User: The target is a DUF3081 domain-containing protein from Mammaliicoccus, possibly a single domain: MDKTRLVNLANDLMIKQIYSGLECSIGTWLFDDGTFSIQLTHLDDRYEYNNETLRIYEWQSDEQILSTFEQMKDVIAGERLITNE

The starting minibinder has 93 residues: SRQLEAFIALAAEYYGVSPDEVREAIREAAAETPGLTATRFLHEIEDEFFTATFYGDLSFGQLAAKMVKSASRIPGVGEQMERLFDKLEARLQ

The two are predicted to dock like this:
């Protein structure tokens, strides 16, 4: 997936976060090869360490990226917790 | 990167090994176990370490367990992360 499309996914998540009221953080991390990740960290006491993170890496397939993006949207909407599937 | 070096230093201190021995264990875990390339595995470690330490105070054992669990969301990477910590524990002996 190209960077412009990934930035648009990150923007969509941030808009959803702001209107959701969910206790979460959305960010990016830039690696030394110029690739980046998008992170959603959800703070909730139902997690073993009170937080969990979903990650999208730029080098993943479009299918992997879009699948994780859908999970991130579901978490922001309060529809699920972050789990190992 | 600063976060990757912090992880390497902390692991080296915890297991009583050199930083170079930690770097070698990372390369070996990636090479021996289907999953990410060594470079992408380093990025996974870096990202996991940053997020795990930003939002809480974990013991090293808790950090390692959280990293393995979180890495398991990517096919093969949980096994790579588990292999890394197994290799480091073996060097304690």
């Amino acid at each position: 997936m190209d960077k412009t499309r990934l930035v648009n996914l990150a923007n969509d998540l941030m808009i959803k976060q702001i209107y959701s009221g969910l206790e979460c953080s959305i960010g990016t991390w830039l690696f030394d090869d110029g690739t980046f990740s998008i992170q959603l960290t959800h703070l909730d006491d139902r997690y073993e360490y009170n937080n969990e993170t979903l990650r999208i890496y730029e080098w993943q397939s479009d299918e992997q990226i879009l699948s994780t993006f859908e999970q991130m949207k579901d978490v922001i909407a309060g529809e699920r917790l972050i789990t190992n599937e | 990167s600063r976060q990757l070096e912090a992880f390497i230093a902390l692991a080296a201190e915890y297991y009583g090994v050199s930083p170079d021995e930690v770097r070698e264990a990372i390369r070996e875990a990636a090479a021996e176990t289907p999953g990410l390339t060594a470079t992408r595995f380093l990025h996974e470690i870096e990202d996991e370490f940053f997020t795990a330490t930003f939002y809480g105070d974990l013991s090293f054992g808790q950090l390692a367990a959280k990293m393995v669990k979180s890495a398991s969301r990517i096919p093969g990477v949980g096994e790579q992360m588990e292999r890394l910590f197994d290799k480091l524990e073996a060097r304690l002996q």

Where does it sit?

Expert: Mainly its third and fourth helices lie against the target's strands and adjoining loops. The target offers aromatic Trp29, Phe31, Tyr49, Tyr57 and Trp59, polar Gln39 and Asn51, and charged Glu52 and Arg55. All structures and binding effects here come from computation, not experiment.

User: What does p.Phe50Arg do in the binder's third helix?

Expert: Phe50 rests against target Trp29. With the replacement, predicted affinity rises, and this variant becomes the parent. Arginine keeps that contact and adds a hydrogen bond to target Gln39, which may contribute.

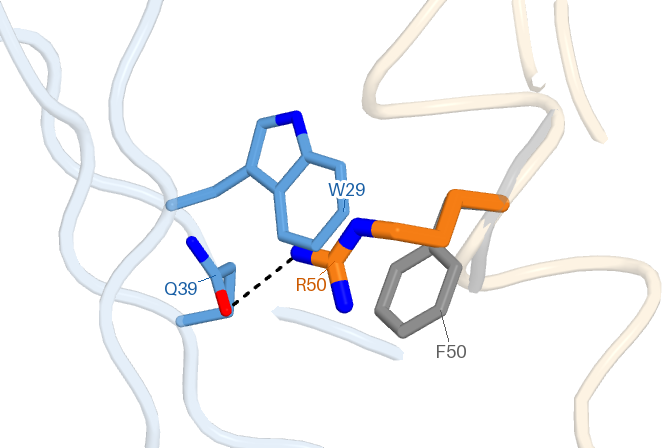
Replacement p.Phe50Arg is shown with the old side chain gray, the new one orange, and target Trp29 and Gln39 blue. Only one of the repeated predictions is pictured each time, with dashes for its possible hydrogen bonds; the text follows the consensus of the predictions, so the two can differ.

User: And p.Leu36Glu/p.Glu44His/p.Asp47Val/p.Lys69Asn?

Expert: On the target, Leu36 meets Trp59; Glu44 meets Tyr57; Asp47 meets Phe31, Ser37, Gln39 and Arg55; and Lys69 meets Glu52 and Asn84. The variant comes out behind in the prediction. Glu36 makes no steady contact, and salt bridges to target Arg55 and Glu52 disappear, but no single cause is isolated.

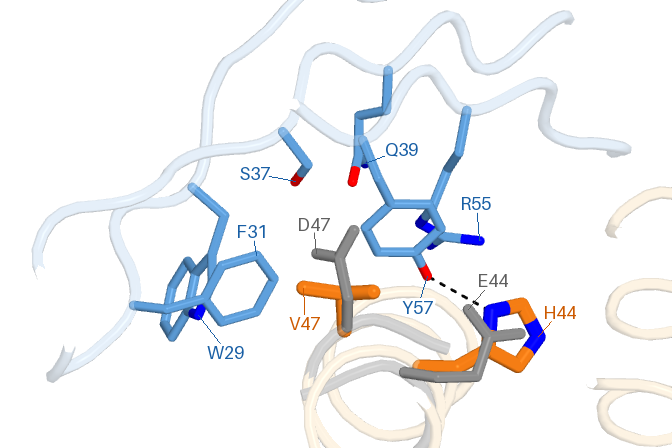
Replacements p.Asp47Val/p.Glu44His appear with target Phe31, Arg55 and Tyr57.

User: What about p.Thr51Val/p.Ile74Thr?

Expert: Thr51 hydrogen-bonds to target Arg55, and loop residue Ile74 touches target Tyr57. Predicted affinity falls. Val51 lies against target Thr53 and Arg55 without that bond, while Thr74 shifts to target Trp59. Either change could be responsible.

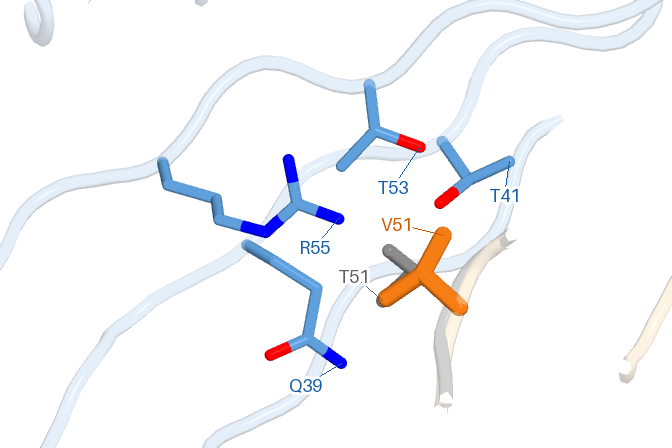
Replacement p.Thr51Val appears with target Thr53 and Arg55.

User: How does p.Glu48Arg/p.Tyr55Arg/p.Arg73Ala/p.Ile74Glu fare?

Expert: Glu48 and Arg73 form salt bridges with target Arg55 and Glu52, respectively. Tyr55 covers target Ser25, Thr41 and Leu43, and Ile74 touches target Tyr57. The combination is predicted to be severely damaging. Binder Arg55 pairs with target Glu23, but Arg48 puts positive charge beside target Arg55, and Ala73 and Glu74 hardly reach the target. Repulsion and lost contacts plausibly add up.

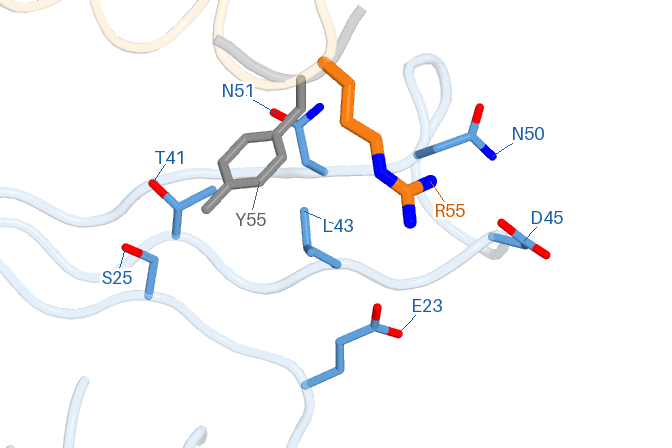
Replacement p.Tyr55Arg appears with target Glu23 and Leu43.

User: And p.Gln3Arg/p.Asp47Lys/p.Arg50Gln/p.Lys69Glu?

Expert: Gln3 and Arg50 touch target Trp29, while Asp47 and Lys69 pair with target Arg55 and Glu52. This set is predicted to weaken binding. Arg3 leaves the tryptophan, Gln50 only grazes it, Lys47 lies against target Arg55, and Glu69 approaches target Glu48 and Glu52. Mismatched charges may contribute.

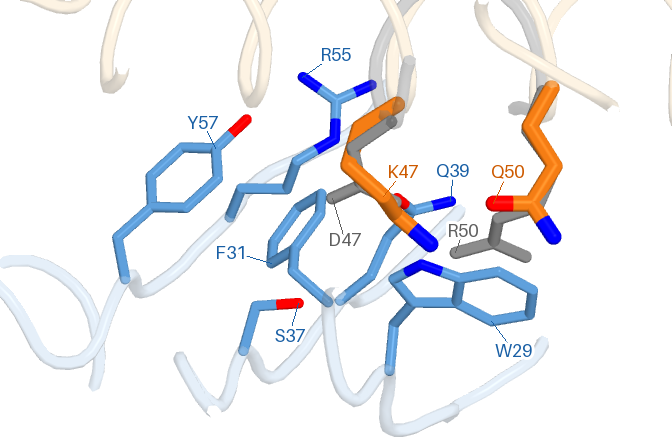
Replacements p.Asp47Lys/p.Arg50Gln appear with target Trp29, Gln39 and Arg55.

User: What happens with p.Glu44Lys/p.Glu46Val/p.Asp47Pro/p.Arg73Tyr?

Expert: The original residues make polar contacts with target Tyr57, Trp29, Arg55 and Glu52, respectively. Predicted affinity falls steeply. The new side chains mostly offer packing instead, with Tyr73 against target Leu54, Thr83 and Asn84. Proline may also distort the third helix.

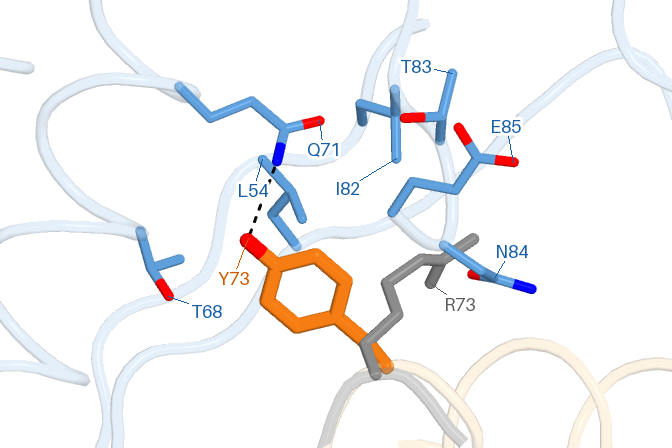
Replacement p.Arg73Tyr appears with target Leu54, Thr83 and Asn84.

User: What about p.Arg40Gln/p.Glu44Asn?

Expert: Arg40 leans on target Trp59, and Glu44 hydrogen-bonds to target Tyr57. The pair comes out ahead in the prediction and joins the parent. Both contacts persist, while binder Asp47 gains a hydrogen bond to target Tyr57 and loses its salt bridge. These exchanges do not clearly explain the gain.

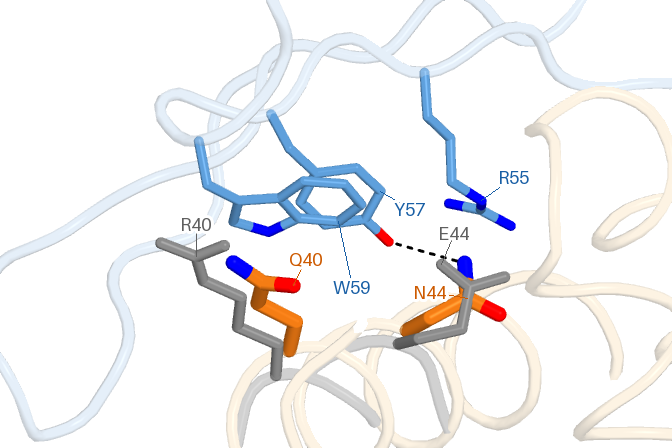
Replacements p.Arg40Gln/p.Glu44Asn appear with target Tyr57 and Trp59.

User: And p.Tyr55Phe?

Expert: Tyr55 hydrogen-bonds to target Ser25 and contacts target Thr41, Leu43 and Asn51. Predicted affinity is essentially unchanged, so the parent stays. Phenylalanine covers much the same patch, suggesting that the hydroxyl is dispensable.

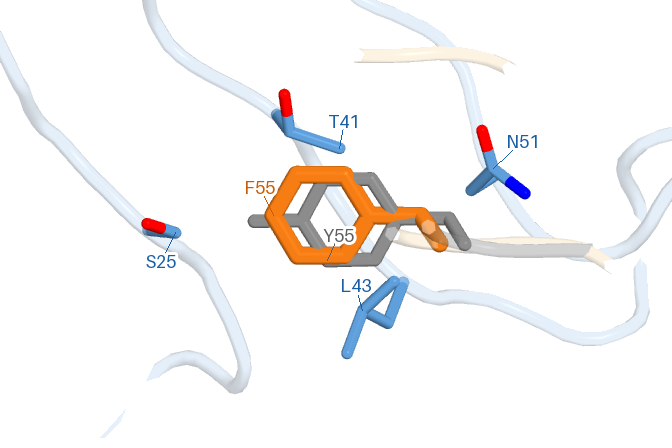
Replacement p.Tyr55Phe appears with target Ser25, Thr41 and Asn51.

User: How does p.Glu46Ala/p.Thr51Ser do?

Expert: Glu46 hydrogen-bonds to target Trp29 and touches target Phe31; Thr51 bonds to target Arg55. The variant is predicted to weaken binding. Ser51 keeps its bond, whereas Ala46 loses steady contact. That points toward position 46, although threonine's missing methyl could also matter.

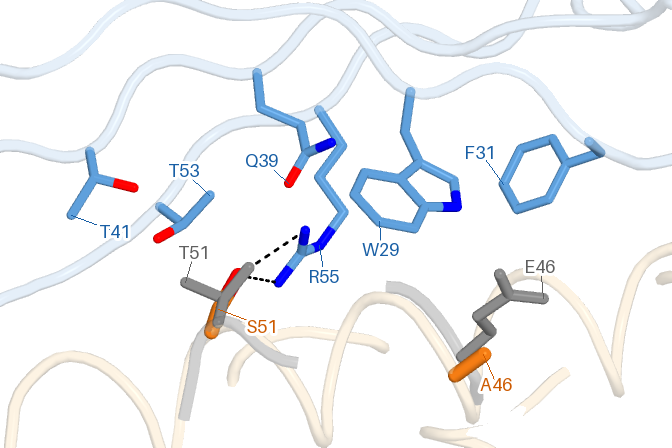
Replacements p.Glu46Ala/p.Thr51Ser appear with target Trp29, Phe31 and Arg55.

User: And p.Asn44Ile/p.Glu48His/p.Arg50Tyr/p.Thr51Gln?

Expert: Asn44 bonds to target Tyr57, Arg50 to target Gln39, and both Glu48 and Thr51 to target Arg55. This variant comes out far behind in the prediction. His48 and Gln51 make new hydrogen bonds, but Ile44 and Tyr50 only pack, and binder positions 48 and 73 lose their salt bridges. The added bonds apparently cannot compensate.

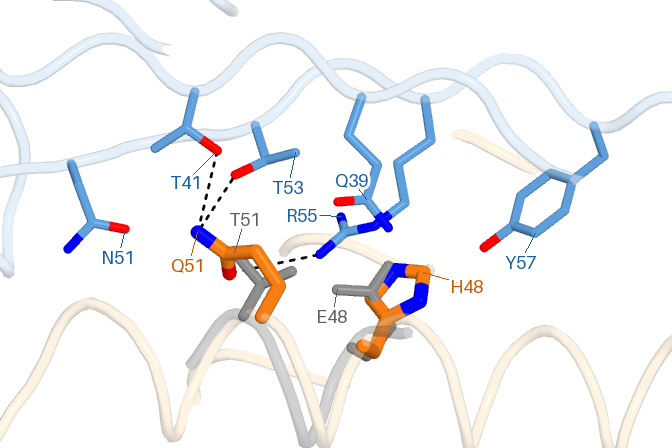
Replacements p.Glu48His/p.Thr51Gln appear with target Thr41, Thr53, Arg55 and Tyr57.

User: What does p.Ser72Gly do in the fourth helix?

Expert: Ser72 only brushes target Asn84. The replacement is predicted to be tolerated, without a gain, and is not kept. Glycine is equally peripheral, which probably explains the indifference.

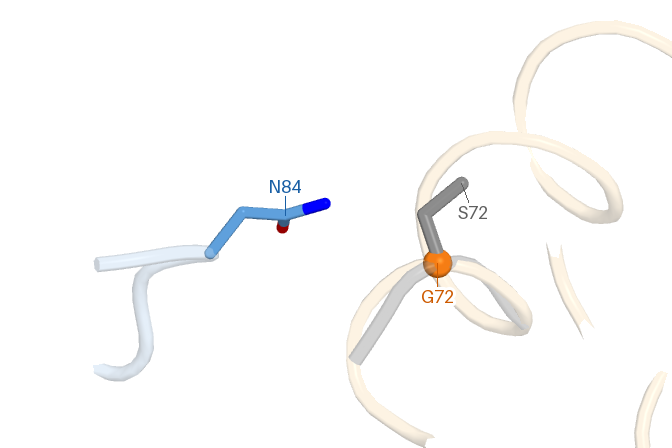
Replacement p.Ser72Gly appears with target Asn84.

User: And p.Asp47Ser?

Expert: In this parent, Asp47 touches target Phe31 and Arg55 and hydrogen-bonds to target Ser37 and Tyr57. Predicted affinity holds about level, and the parent stays. Serine contacts only target Arg55, including through a backbone hydrogen bond. Aspartate therefore seems less essential than its contacts suggest.

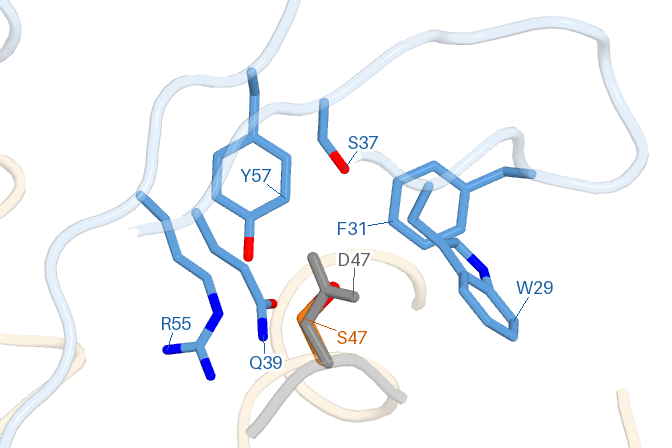
Replacement p.Asp47Ser appears with target Ser37, Arg55 and Tyr57.

User: What about p.Arg73Trp?

Expert: Arg73 pairs with target Glu52 and hydrogen-bonds to the target's Asn84 and Thr53 backbone. The replacement is predicted to be damaging. Tryptophan settles against target Leu54, Thr83 and Asn84, but that packing seems a poor substitute for arginine's polar network.

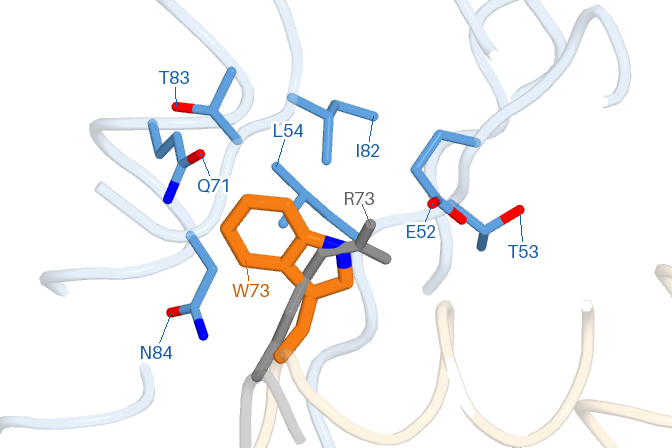
Replacement p.Arg73Trp appears with target Glu52, Leu54 and Asn84.

User: How does p.Leu42Ala/p.Phe54Arg/p.Tyr55Phe/p.Gly56Ser fare?

Expert: Only Tyr55 has steady target contacts, at Ser25, Thr41, Leu43 and Asn51. The combination is predicted to be advantageous and becomes the parent. Loop residue Ser56 and the Phe55 backbone hydrogen-bond to target Asn51, Arg54 skims target Ser25, and Ala42 has no lasting contact. Since p.Tyr55Phe alone is neutral, the serine bond is a plausible contributor, though it is not isolated.

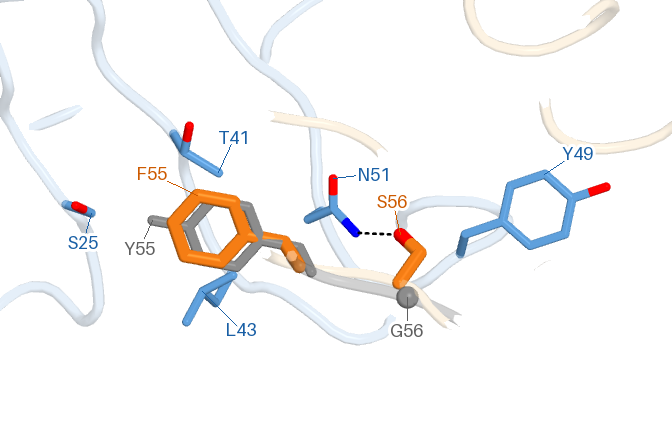
Replacements p.Tyr55Phe/p.Gly56Ser appear with target Ser25, Leu43 and Asn51.

User: And p.Arg50Val?

Expert: Arg50 lies on target Trp29 and bonds to target Gln39. Valine is predicted to be tolerated, with little change, and the parent keeps arginine. Val50 retains only the tryptophan contact, so the hydrogen bond looks optional here and may not explain arginine's earlier advantage over phenylalanine.

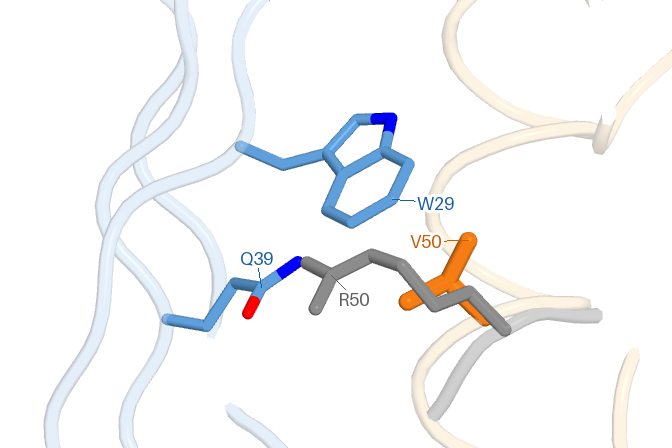
Replacement p.Arg50Val appears with target Trp29 and Gln39.

User: What happens with p.Glu48Lys?

Expert: Binder Glu48 forms a salt bridge with target Arg55. Reversing the charge is predicted to weaken binding. Lysine still touches the arginine but cannot pair with it, which is the likely cost.

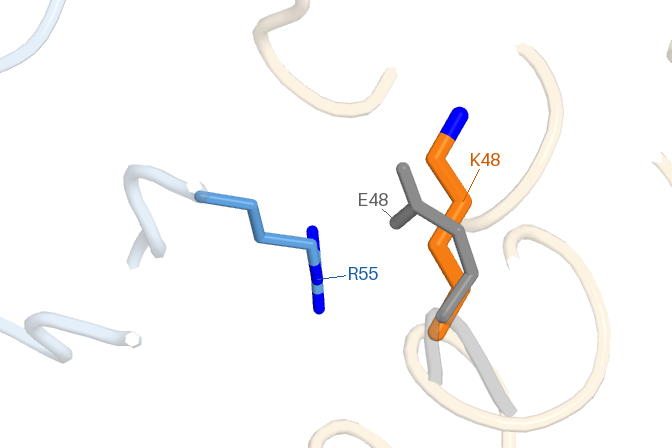
Replacement p.Glu48Lys appears with target Arg55.

User: And p.Ser70Phe?

Expert: Ser70, in the fourth helix, scarcely contacts target Thr53 and Arg55. Predicted affinity falls sharply. The ring lies against target Glu52, and binder Lys66 loses its bond to the target's Asn51 backbone. A bulky nonpolar group probably fits poorly in this polar space.

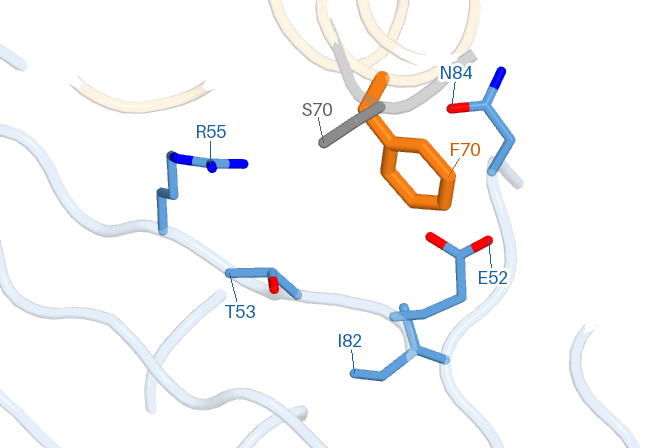
Replacement p.Ser70Phe appears with target Glu52, Thr53 and Arg55.

User: What about p.His43Arg/p.Arg50Ile/p.Phe55Thr/p.Arg73His?

Expert: On the target, His43 meets Phe31, Asp32 and Asp33; Arg50 meets Trp29 and Gln39; Phe55 covers the Leu43 patch; and Arg73 pairs with Glu52. The variant comes out far behind in the prediction. Arg43 gains a salt bridge to target Asp33, but Ile50 only packs, Thr55 covers less surface, and His73 lacks arginine's salt bridge. The latter two changes may matter most.

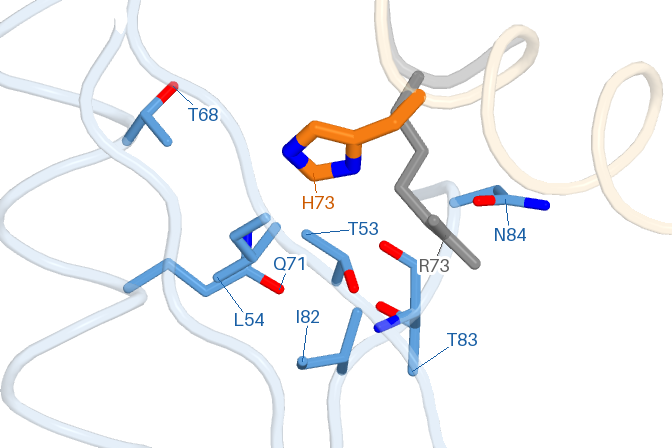
Replacement p.Arg73His appears with target Leu54 and Thr83.

User: Which design leads overall?

Expert: The one carrying p.Arg40Gln/p.Leu42Ala/p.Glu44Asn/p.Phe50Arg/p.Phe54Arg/p.Tyr55Phe/p.Gly56Ser comes out far ahead of the start in the prediction, with a confidently modelled interface.

Its sequence is: SRQLEAFIALAAEYYGVSPDEVREAIREAAAETPGLTATQFAHNIEDEFRTATRFSDLSFGQLAAKMVKSASRIPGVGEQMERLFDKLEARLQ

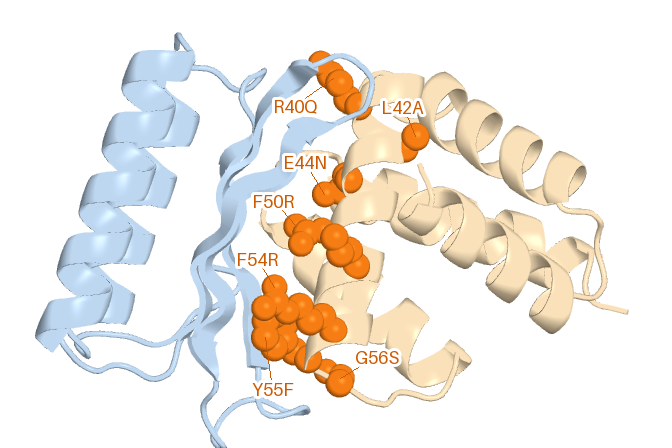
The whole complex shows the target pale blue, the binder pale orange, and side chains differing from the start as orange spheres.

User: What does this target want from a binder?

Expert: The predictions most clearly favor glutamate at binder position 48 facing target Arg55, arginine at 73 reaching target Glu52, Thr53 and Asn84, and a small residue at 70. With less certainty, they favor an aromatic ring at 55 over target Thr41 and Leu43, plus hydrogen bonds from Asn44, Glu46, Thr51 and Ser56 to target Tyr57, Trp29, Arg55 and Asn51, respectively.

There is some latitude in the binder: position 50 accepts arginine or valine against target Trp29, 47 accepts serine, and 72 accepts glycine. The predictions disfavor positive charge at 48, a bulky ring at 70, and aromatic replacements for Arg73.